# Redesigning a minibinder against an acyl-CoA thioester hydrolase, edit by edit

Target, an acyl-CoA thioester hydrolase from Pseudomonadota: MPIPSRATRTIITPRVSETDGCGHINNTTLPVWFEAGRRRIFEAITPSMNFSDWKLSLVEMNVSFLKQIYLNADVEISTWVSKLGNKSLTIRETASQNGVICAKGAIVYVYFDYQAQQSLRIPDDVRVRLSGFVHEAVEESEK

Starting binder, an 81-residue minibinder: RRERALVVRLSRLPDGTNLSGPPVAEINGRRATVDVTRTPDGLRLRVRLPRRDGSVVAVAVRLTAEDGTLSDPVAVALARV

Here is the predicted structure of the unmutated complex.
Amino acid sequence: MPIPSRATRTIITPRVSETDGCGHINNTTLPVWFEAGRRRIFEAITPSMNFSDWKLSLVEMNVSFLKQIYLNADVEISTWVSKLGNKSLTIRETASQNGVICAKGAIVYVYFDYQAQQSLRIPDDVRVRLSGFVHEAVEESEK
Amino acid sequence: RRERALVVRLSRLPDGTNLSGPPVAEINGRRATVDVTRTPDGLRLRVRLPRRDGSVVAVAVRLTAEDGTLSDPVAVALARV
């Protein structure tokens, strides 16, 4: 799936402590970098960023490790909403180094009321705030 | 319709990883059940989340290296339960 031109971009400068001792960035670092890239989407959903207002229940995470990531260059994280459903959303993300995609992720959240223990339709005001992050590509499913 | 779980799909393992034993899931540092299914394009790992009071839990999934040690996590997530 191509990266949308309007995808949110986050620049990460890798740190020595994030390496495996062989000069490759640890796989544990990548999910943390992806999560940092989601910050603006989280703020669009939960402007307070208080967990008492948090309504995102993480349901599914897909990770593809394609190429090694090295210490010697910045990493660009690209993040966007690829599907905005009635009660759920899919966030897609890539990590690129030197113009090469090194990893991809896809995360599914359900909009969820934790006190009532049930999913909710995503409210209209949240949909409006999310609209700038939404880029629905033609499905690339070959299943 | 399904139990609350984190599904992790690994469609390609990083270079230098090898599966010699079962993967391990941890929730807040404690061992958790992980169901493993091989798929044509990789592994599907299902980690059941605890039913709790809306707290945030940290979930990590590690592979077992050929020498029997646990890898660094290949997936890490925060989930509100």
């Amino acid at each position: 799936m191509p990266i949308p031109s309007r995808a949110t971009r986050t620049i990460i400068t890798p740190r020595v402590s994030e390496t495996d001792g062989c000069g490759h960035i640890n796989n544990t670092t990548l999910p943390v970098w992806f999560e940092a890239g989601r910050r603006r989407i989280f703020e669009a959903i939960t402007p307070s960023m208080n967990f008492s207002d948090w309504k995102l229940s993480l349901v599914e995470m897909n990770v593809s490790f394609l190429k090694q990531i090295y210490l010697n260059a910045d990493v660009e994280i690209s993040t966007w909403v690829s599907k905005l459903g009635n009660k759920s959303l899919t966030i897609r993300e890539t990590a690129s180094q030197n113009g090469v995609i090194c990893a991809k992720g896809a995360i599914v959240y359900v909009y969820f009321d934790y006190q009532a223990q049930q999913s909710l339709r995503i409210p209209d005001d949240v949909r409006v705030r999310l609209s700038g992050f939404v880029h629905e590509a033609v499905e690339e499913s070959e299943k | 319709r399904r139990e609350r779980a984190l599904v992790v799909r690994l469609s390609r393992l990083p270079d230098g990883t090898n599966l010699s034993g079962p993967p391990v899931a941890e929730i807040n540092g404690r061992r958790a059940t992980v169901d493993v299914t091989r798929t044509p394009d990789g592994l599907r790992l299902r980690v059941r989340l605890p039913r709790r009071d809306g707290s945030v839990v940290a979930v990590a999934v590690r592979l077992t290296a050929e020498d029997g040690t646990l890898s660094d996590p290949v997936a890490v997530a925060l989930a509100r339960v």

Every structure and every verdict below is computed, resting on a modelled interface score rather than a lab measurement. Enzymes of this family cleave the thioester bond of acyl-CoA molecules.

## The site

The target offers two surfaces. One is a strand, roughly L56 to F65, that pairs with the binder's first strand. In the starting model, the binder's V7 and R9 made backbone hydrogen bonds with target V59, M61 and V63, S11 paired with V63, and L6 packed on L58 and E60.

The other is a patch of helix and loop: N27, T28, P31, V32, E35, F51, W54 and Y114. The binder's sixth strand faces it, with R80 the busiest residue. R80's side chain hydrogen-bonded to the backbone of F51 and W54.

Each variant below was built on the best design so far and compared with it.

## R9→F

This variant replaced one strand 1 residue, and it ranked level with the starting design, which stayed the reference. R9 had made a salt bridge with target E60 and a hydrogen bond to N62. F9 lost both, but kept the backbone pairing with M61 and V63 and still packed on N62. Perhaps the aromatic surface made up for the lost charge pairing.

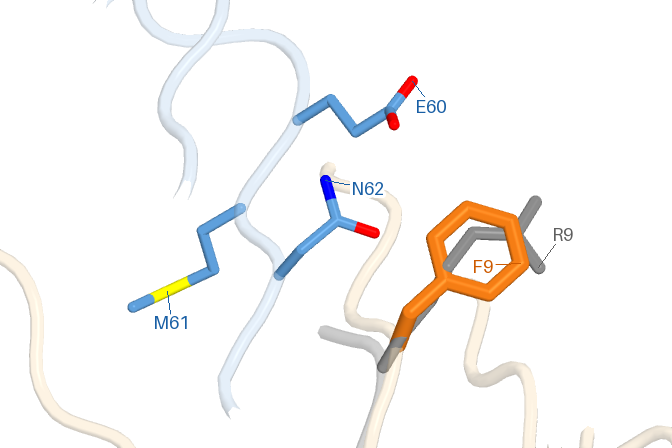
R9→F beside target E60, M61 and N62, with the old side chain in gray, the new one in orange and the target's residues in blue. Throughout, dashed lines are the polar contacts of just the one model drawn; some don't hold up in repeat predictions, and the text doesn't count them.

## V8→I / R9→F / D53→N / A65→Q

Here R9→F returned with three companions: V8→I next to it, and two loop edits, D53→N and A65→Q. The variant was superior by the score, and all four edits were carried forward. F9 now packed on E60 as well as N62. I8 only grazed M61, as V8 had, and neither N53 nor Q65 held a steady contact. R9→F alone had changed nothing, so the gain came from the companions or the combination, and the contacts don't say which.

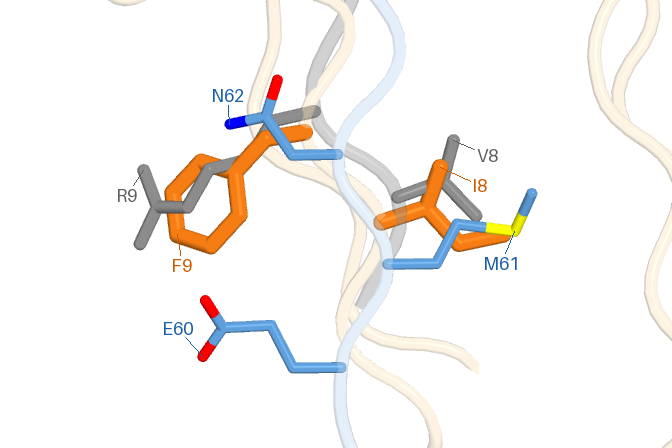
R9→F and V8→I beside target E60, M61 and N62.

## A5→F / V7→K / G54→L / V81→S

Two edits fell in strand 1 and two in loops. By the model, this variant was less likely to bind, so the best design so far stood. K7 still packed on E60 but lost V7's backbone pairing with V59 and M61. F5 brushed only V59, L54 lightly touched F51 and Y114, and S81 kept a faint touch on Y114. Lysine's charge should suit E60, yet it evidently did not offset the losses. The four edits can't be separated.

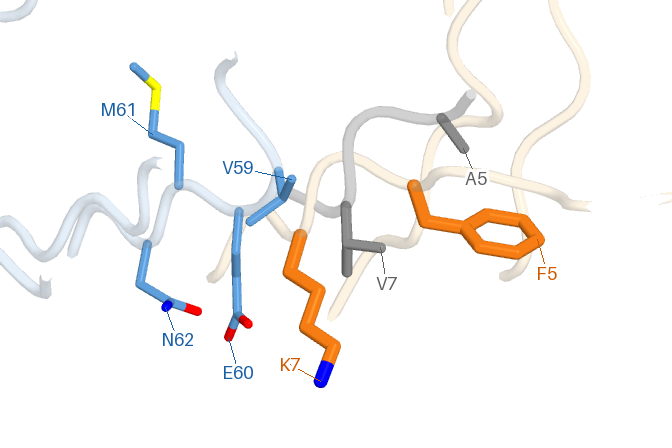
V7→K and A5→F beside target V59, E60, M61 and N62.

## V7→A / R12→A / R80→Y / V81→E

This set touched both surfaces: V7 and R12 near the target's strand, R80 and V81 near its loops. It ranked far lower and was dropped. The model could not settle on a reliable placement, so there are no new contacts to read. At stake were V7's pairing with V59 and M61, R12's pairing with F65, and R80's contacts with F51, W54 and Y114. Tyrosine keeps an aromatic ring but gives up arginine's charge, which may have mattered, though no single edit can be blamed.

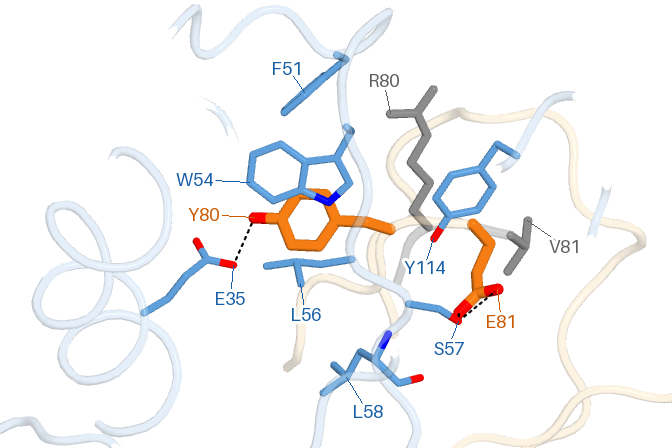
R80→Y and V81→E beside target E35, F51, W54, L56, S57, L58 and Y114.

## A5→N / R12→G

Two small changes, one at each end of strand 1. The variant ranked higher, and both edits were kept. G12 gave up R12's backbone pairing with F65 and its packing on L66, but neighbouring S11 took up pairing with F65 and L10 packed on V63. Across the interface, R80's side chain regained its hydrogen bond to the backbone of W54. N5 merely brushed V59. Glycine's missing side chain may have eased the fit, although the two edits were not tested apart.

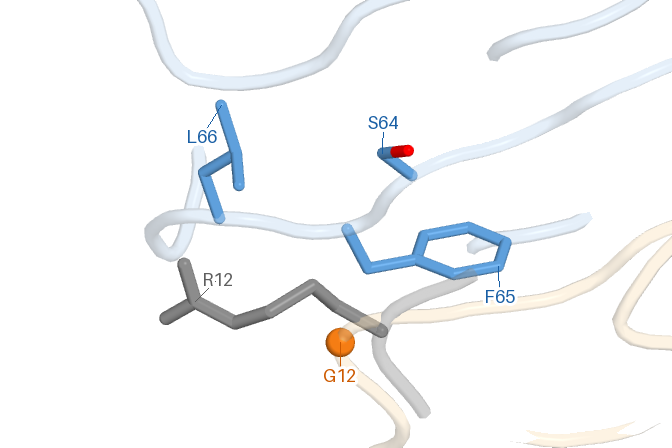
R12→G beside target S64, F65 and L66.

## L78→R

A single strand 6 edit put a charged residue where a greasy one had been. It was superior by the score and became part of the best design so far. The credit belongs to this edit, but the contacts don't explain it: L78 and R78 alike only skimmed L58.

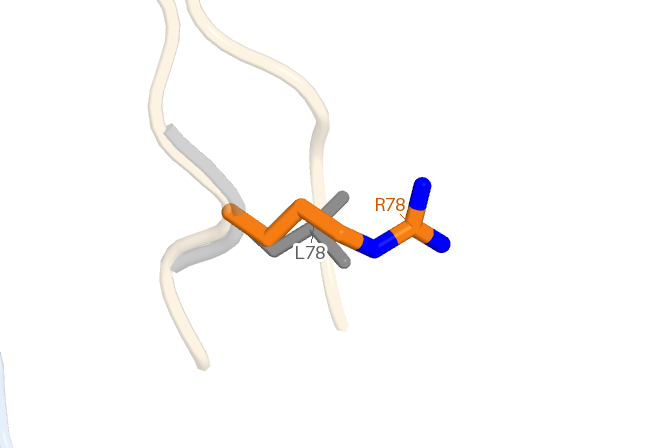
L78→R, with no target residue close enough to be drawn.

## F9→I / L10→R / P73→K / R80→V

Four edits spanned both surfaces. The variant was much less likely to bind, by the model, and was set aside. The binder shifted on the target. I9 kept only N62, losing E60 and the backbone pairing with M61 and V63. R10 exchanged V63 for F65, and K73 lost the backbone hydrogen bond to T28. V80 no longer reached F51, W54 or Y114, keeping just a backbone hydrogen bond to E35. Valine is shorter than arginine and uncharged, a plausible part of the damage.

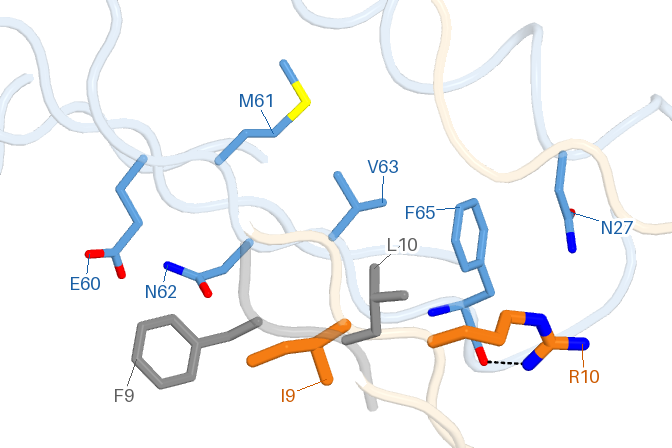
F9→I and L10→R beside target N27, E60, M61, N62, V63 and F65.

## N5→A / V56→Q / A75→Q

This variant returned position 5 to alanine and added glutamines in strands 5 and 6. It was inferior by the score, and none of the edits was kept. A5 grazed L58 and V59 just as N5 had. Q56 still packed on F51, and Q75 moved from a light touch on M61 to one on P31. A polar glutamine may suit aromatic F51 less well than valine, but the contacts alone don't settle it.

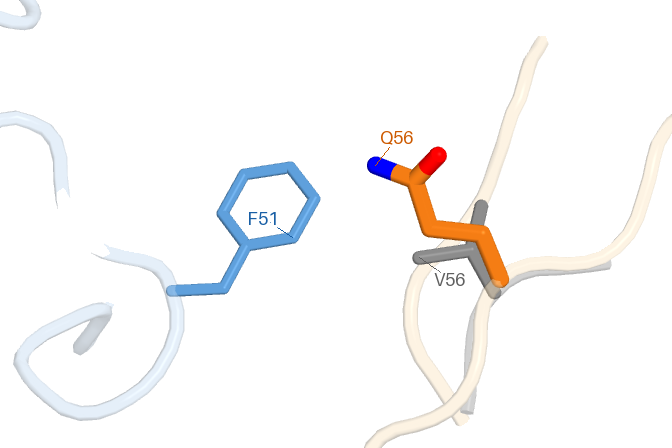
V56→Q beside target F51.

## V56→Q / A75→Q

The same two glutamines were tried with N5 left in place. Again the variant ranked lower, so the reference did not change. Q56 stayed on F51 and Q75 brushed T28. I8 gained packing on M61, but L10 lost V63, and R80 lost its side-chain hydrogen bond to the backbone of W54 and its own backbone hydrogen bond to Y114. The N5→A edit was therefore not needed for a poorer result; the glutamines, singly or together, are the likelier cause.

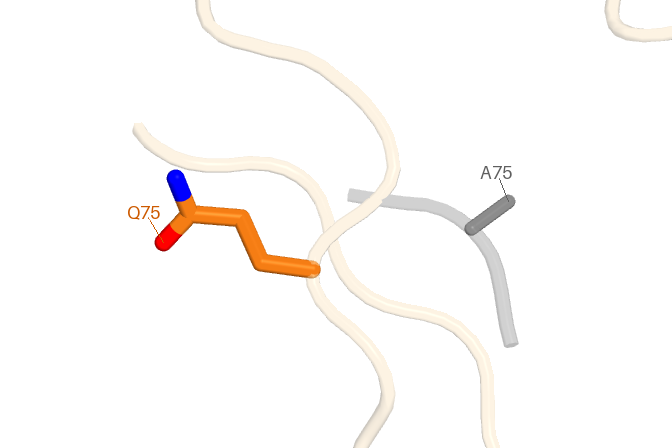
A75→Q, with the old binder laid onto the new pose and no target residue close enough to be drawn.

## R2→S / L6→F / V7→L / V74→R

Two larger hydrophobic residues entered strand 1, alongside a loop serine and a strand 6 arginine. The result ranked far lower and was rejected. On paper the contacts held: F6 kept L58, V59 and E60 and added M61, while L7 kept its backbone pairing and added E60. R74 brushed N27 and F65 as V74 had, and S2 touched nothing. The contacts don't explain the drop.

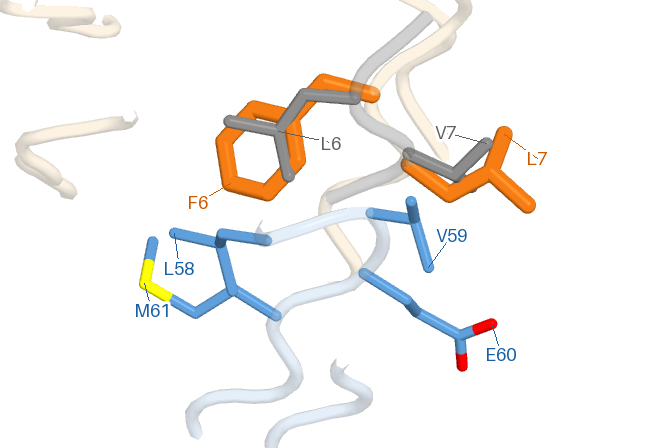
L6→F and V7→L beside target L58, V59, E60 and M61.

## N5→A / A75→Q / A79→G

Q75 came back, this time with V56 untouched, A5 restored and a glycine at 79. By the model this variant was more likely to bind, and all three edits were carried forward. Q75 now packed on T28 and P31, and N53 packed on F112 and Y114. Some contacts went: R4 to S57, L13 to F65 and V76 to P31. Glutamine's longer, polar side chain plausibly suits T28. Since A75→Q sits in a better variant here, V56→Q looks the more suspect of the earlier pair, though that is not proven.

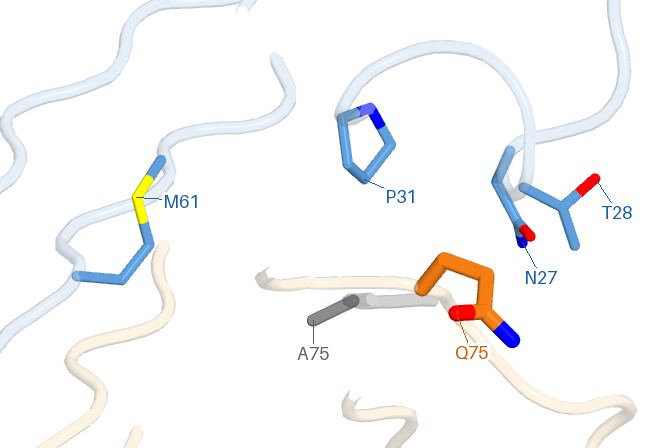
A75→Q beside target N27, T28, P31 and M61.

## G12→L

This one edit put a bulky side chain where glycine had been. It was far inferior by the score, and G12 stayed. L12 did gain contacts: packing on L66 and K67, and a backbone hydrogen bond to N27. In exchange, V7 lost its pairing with V59 and its packing on E60, and L6 lost V59. Leucine's size probably disturbed the neighbouring strand.

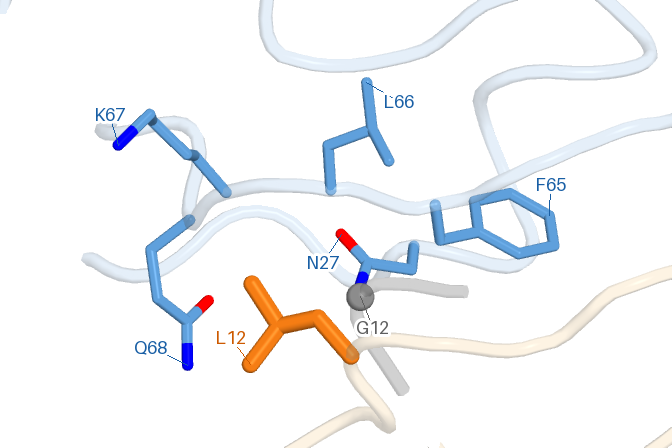
G12→L beside target N27, F65, L66, K67 and Q68, with the old binder laid onto the new pose.

## V7→I / R52→L / Q75→N / G79→P

Four positions changed at once, and the variant ranked far lower, leaving the best design so far in place. No trustworthy placement emerged, so the new contacts are unknown. Before the edits, V7 paired with V59 and M61, R52 packed on Q117, Q75 sat on T28 and P31, and G79 skimmed E35 and L58. Proline is rigid and generally fits strands poorly, so P79 is one possible culprit among four.

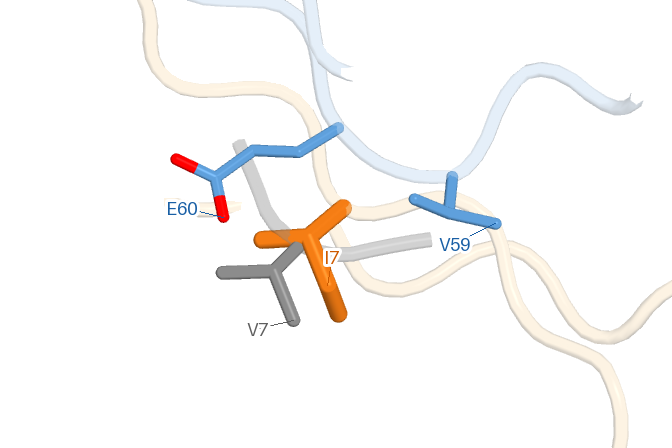
V7→I beside target V59 and E60.

## I8→F

A single swap to a larger, aromatic residue in strand 1 proved much less likely to bind, by the model, and I8 was retained. F8 packed on V63, and R52 gained a side-chain hydrogen bond to S57 and packing on F112. But V7 lost its pairing with V59 and its packing on E60, and L6 lost V59, the same losses seen with G12→L. Phenylalanine's bulk seems to have cost more than it brought.

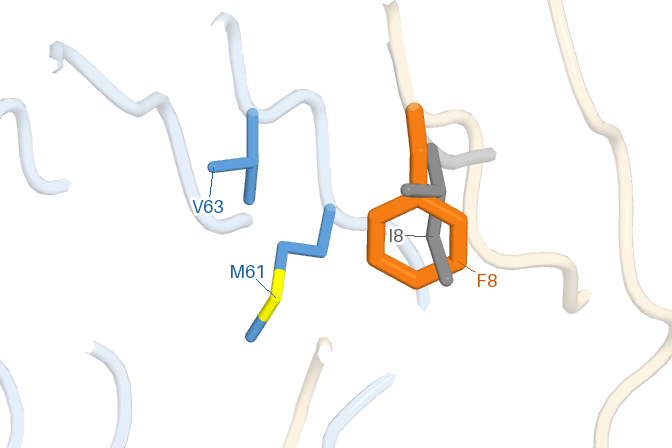
I8→F beside target M61 and V63, with the old binder laid onto the new pose.

## F9→L / R52→H / R78→E / R80→M

Three arginines and the strand 1 phenylalanine were replaced together. The variant ranked far lower and went no further. L9 kept its backbone pairing but lost E60. H52 barely reached Q117, E78 lost P31 and V32, and M80 held F51 and W54 but not Y114. N53, itself unedited, lost F112, Y114 and Q117. Reversing the charge at 78, with target E35 nearby, may have hurt, but the edits can't be told apart.

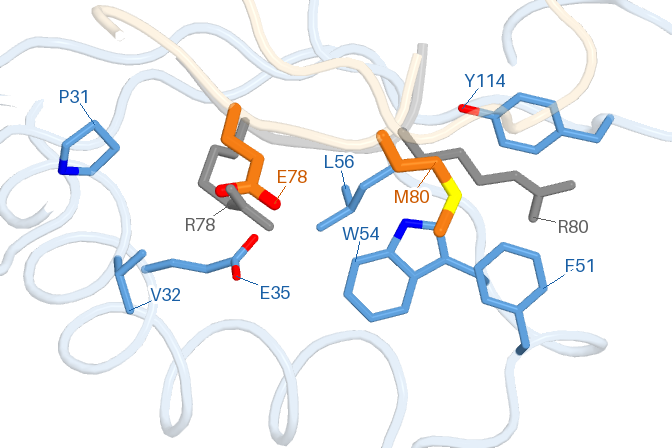
R80→M and R78→E beside target P31, V32, E35, F51, W54, L56 and Y114.

## R78→L / G79→H

This pair restored leucine at 78 and put a histidine next to it. It was far inferior by the score, so R78 and G79 remained. L78 held nothing steadily where R78 had packed on P31 and V32, and H79 only brushed Y114. The binder shifted, and N53 lost F112 and Y114 while V7 lost E60. Losing arginine's long, charged side chain fits the result, as does the added bulk at 79.

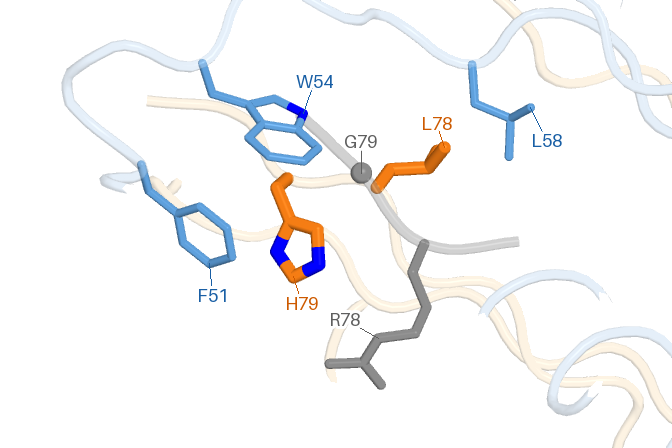
R78→L and G79→H beside target F51, W54 and L58, with the old binder laid onto the new pose.

## V7→P / I8→L / S11→G / N53→Q

Three strand 1 edits were joined by one in the loop at 53. By the score the variant was far inferior, and none was adopted. P7 kept M61 but lost its pairing with V59. L8 packed on M61, G11 lost the hydrogen bond to S64, and Q53 lost those to S57 and Q117. Proline has no backbone N–H to offer a paired strand, which probably contributed.

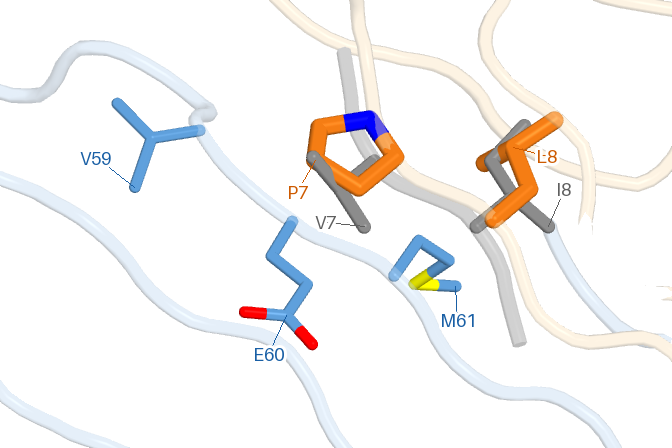
V7→P and I8→L beside target V59, E60 and M61.

## The best design overall

The best design is the one reached with N5→A / A75→Q / A79→G. Relative to the start it carries V8→I, R9→F, R12→G, D53→N, A65→Q, A75→Q, L78→R and A79→G, and it ranked far higher than the start, with a confidently predicted interface.

Final binder: RRERALVIFLSGLPDGTNLSGPPVAEINGRRATVDVTRTPDGLRLRVRLPRRNGSVVAVAVRLTQEDGTLSDPVQVARGRV

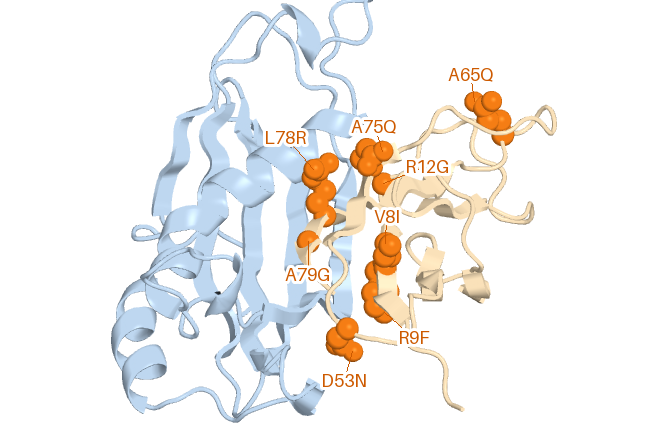
The whole final complex, target in pale blue and binder in pale orange, with the side chains that differ from the start as orange spheres.

## What this target wants from a binder

The predictions favor a first strand that pairs cleanly with target V59, M61 and V63. Keep L6 and V7 there: every variant that changed either one ranked lower, though always in company with other edits. At 8, isoleucine is favored and phenylalanine is disfavored on its own evidence. At 9, arginine and phenylalanine scored alike alone; isoleucine and leucine appeared only in losing groups. S11 reaches S64 and is worth keeping. At 12, prefer glycine and avoid leucine.

Against the helix and loop patch, the predictions favor a long, charged arginine at 80, touching F51, W54 and Y114; tyrosine, valine and methionine all sat in variants that fell far. Arginine at 78 beat leucine in a direct test. Glutamine at 75 suits T28 and P31, provided V56 stays hydrophobic against F51. Asparagine at 53 fits among S57, F112, Y114 and Q117, and glycine at 79 looks safer than proline or histidine, though neither position was tested alone.

Above all, avoid bulk that disturbs strand 1. G12→L and I8→F both gained contacts of their own, yet lost V7's pairing with V59 and fell far in the predicted ranking.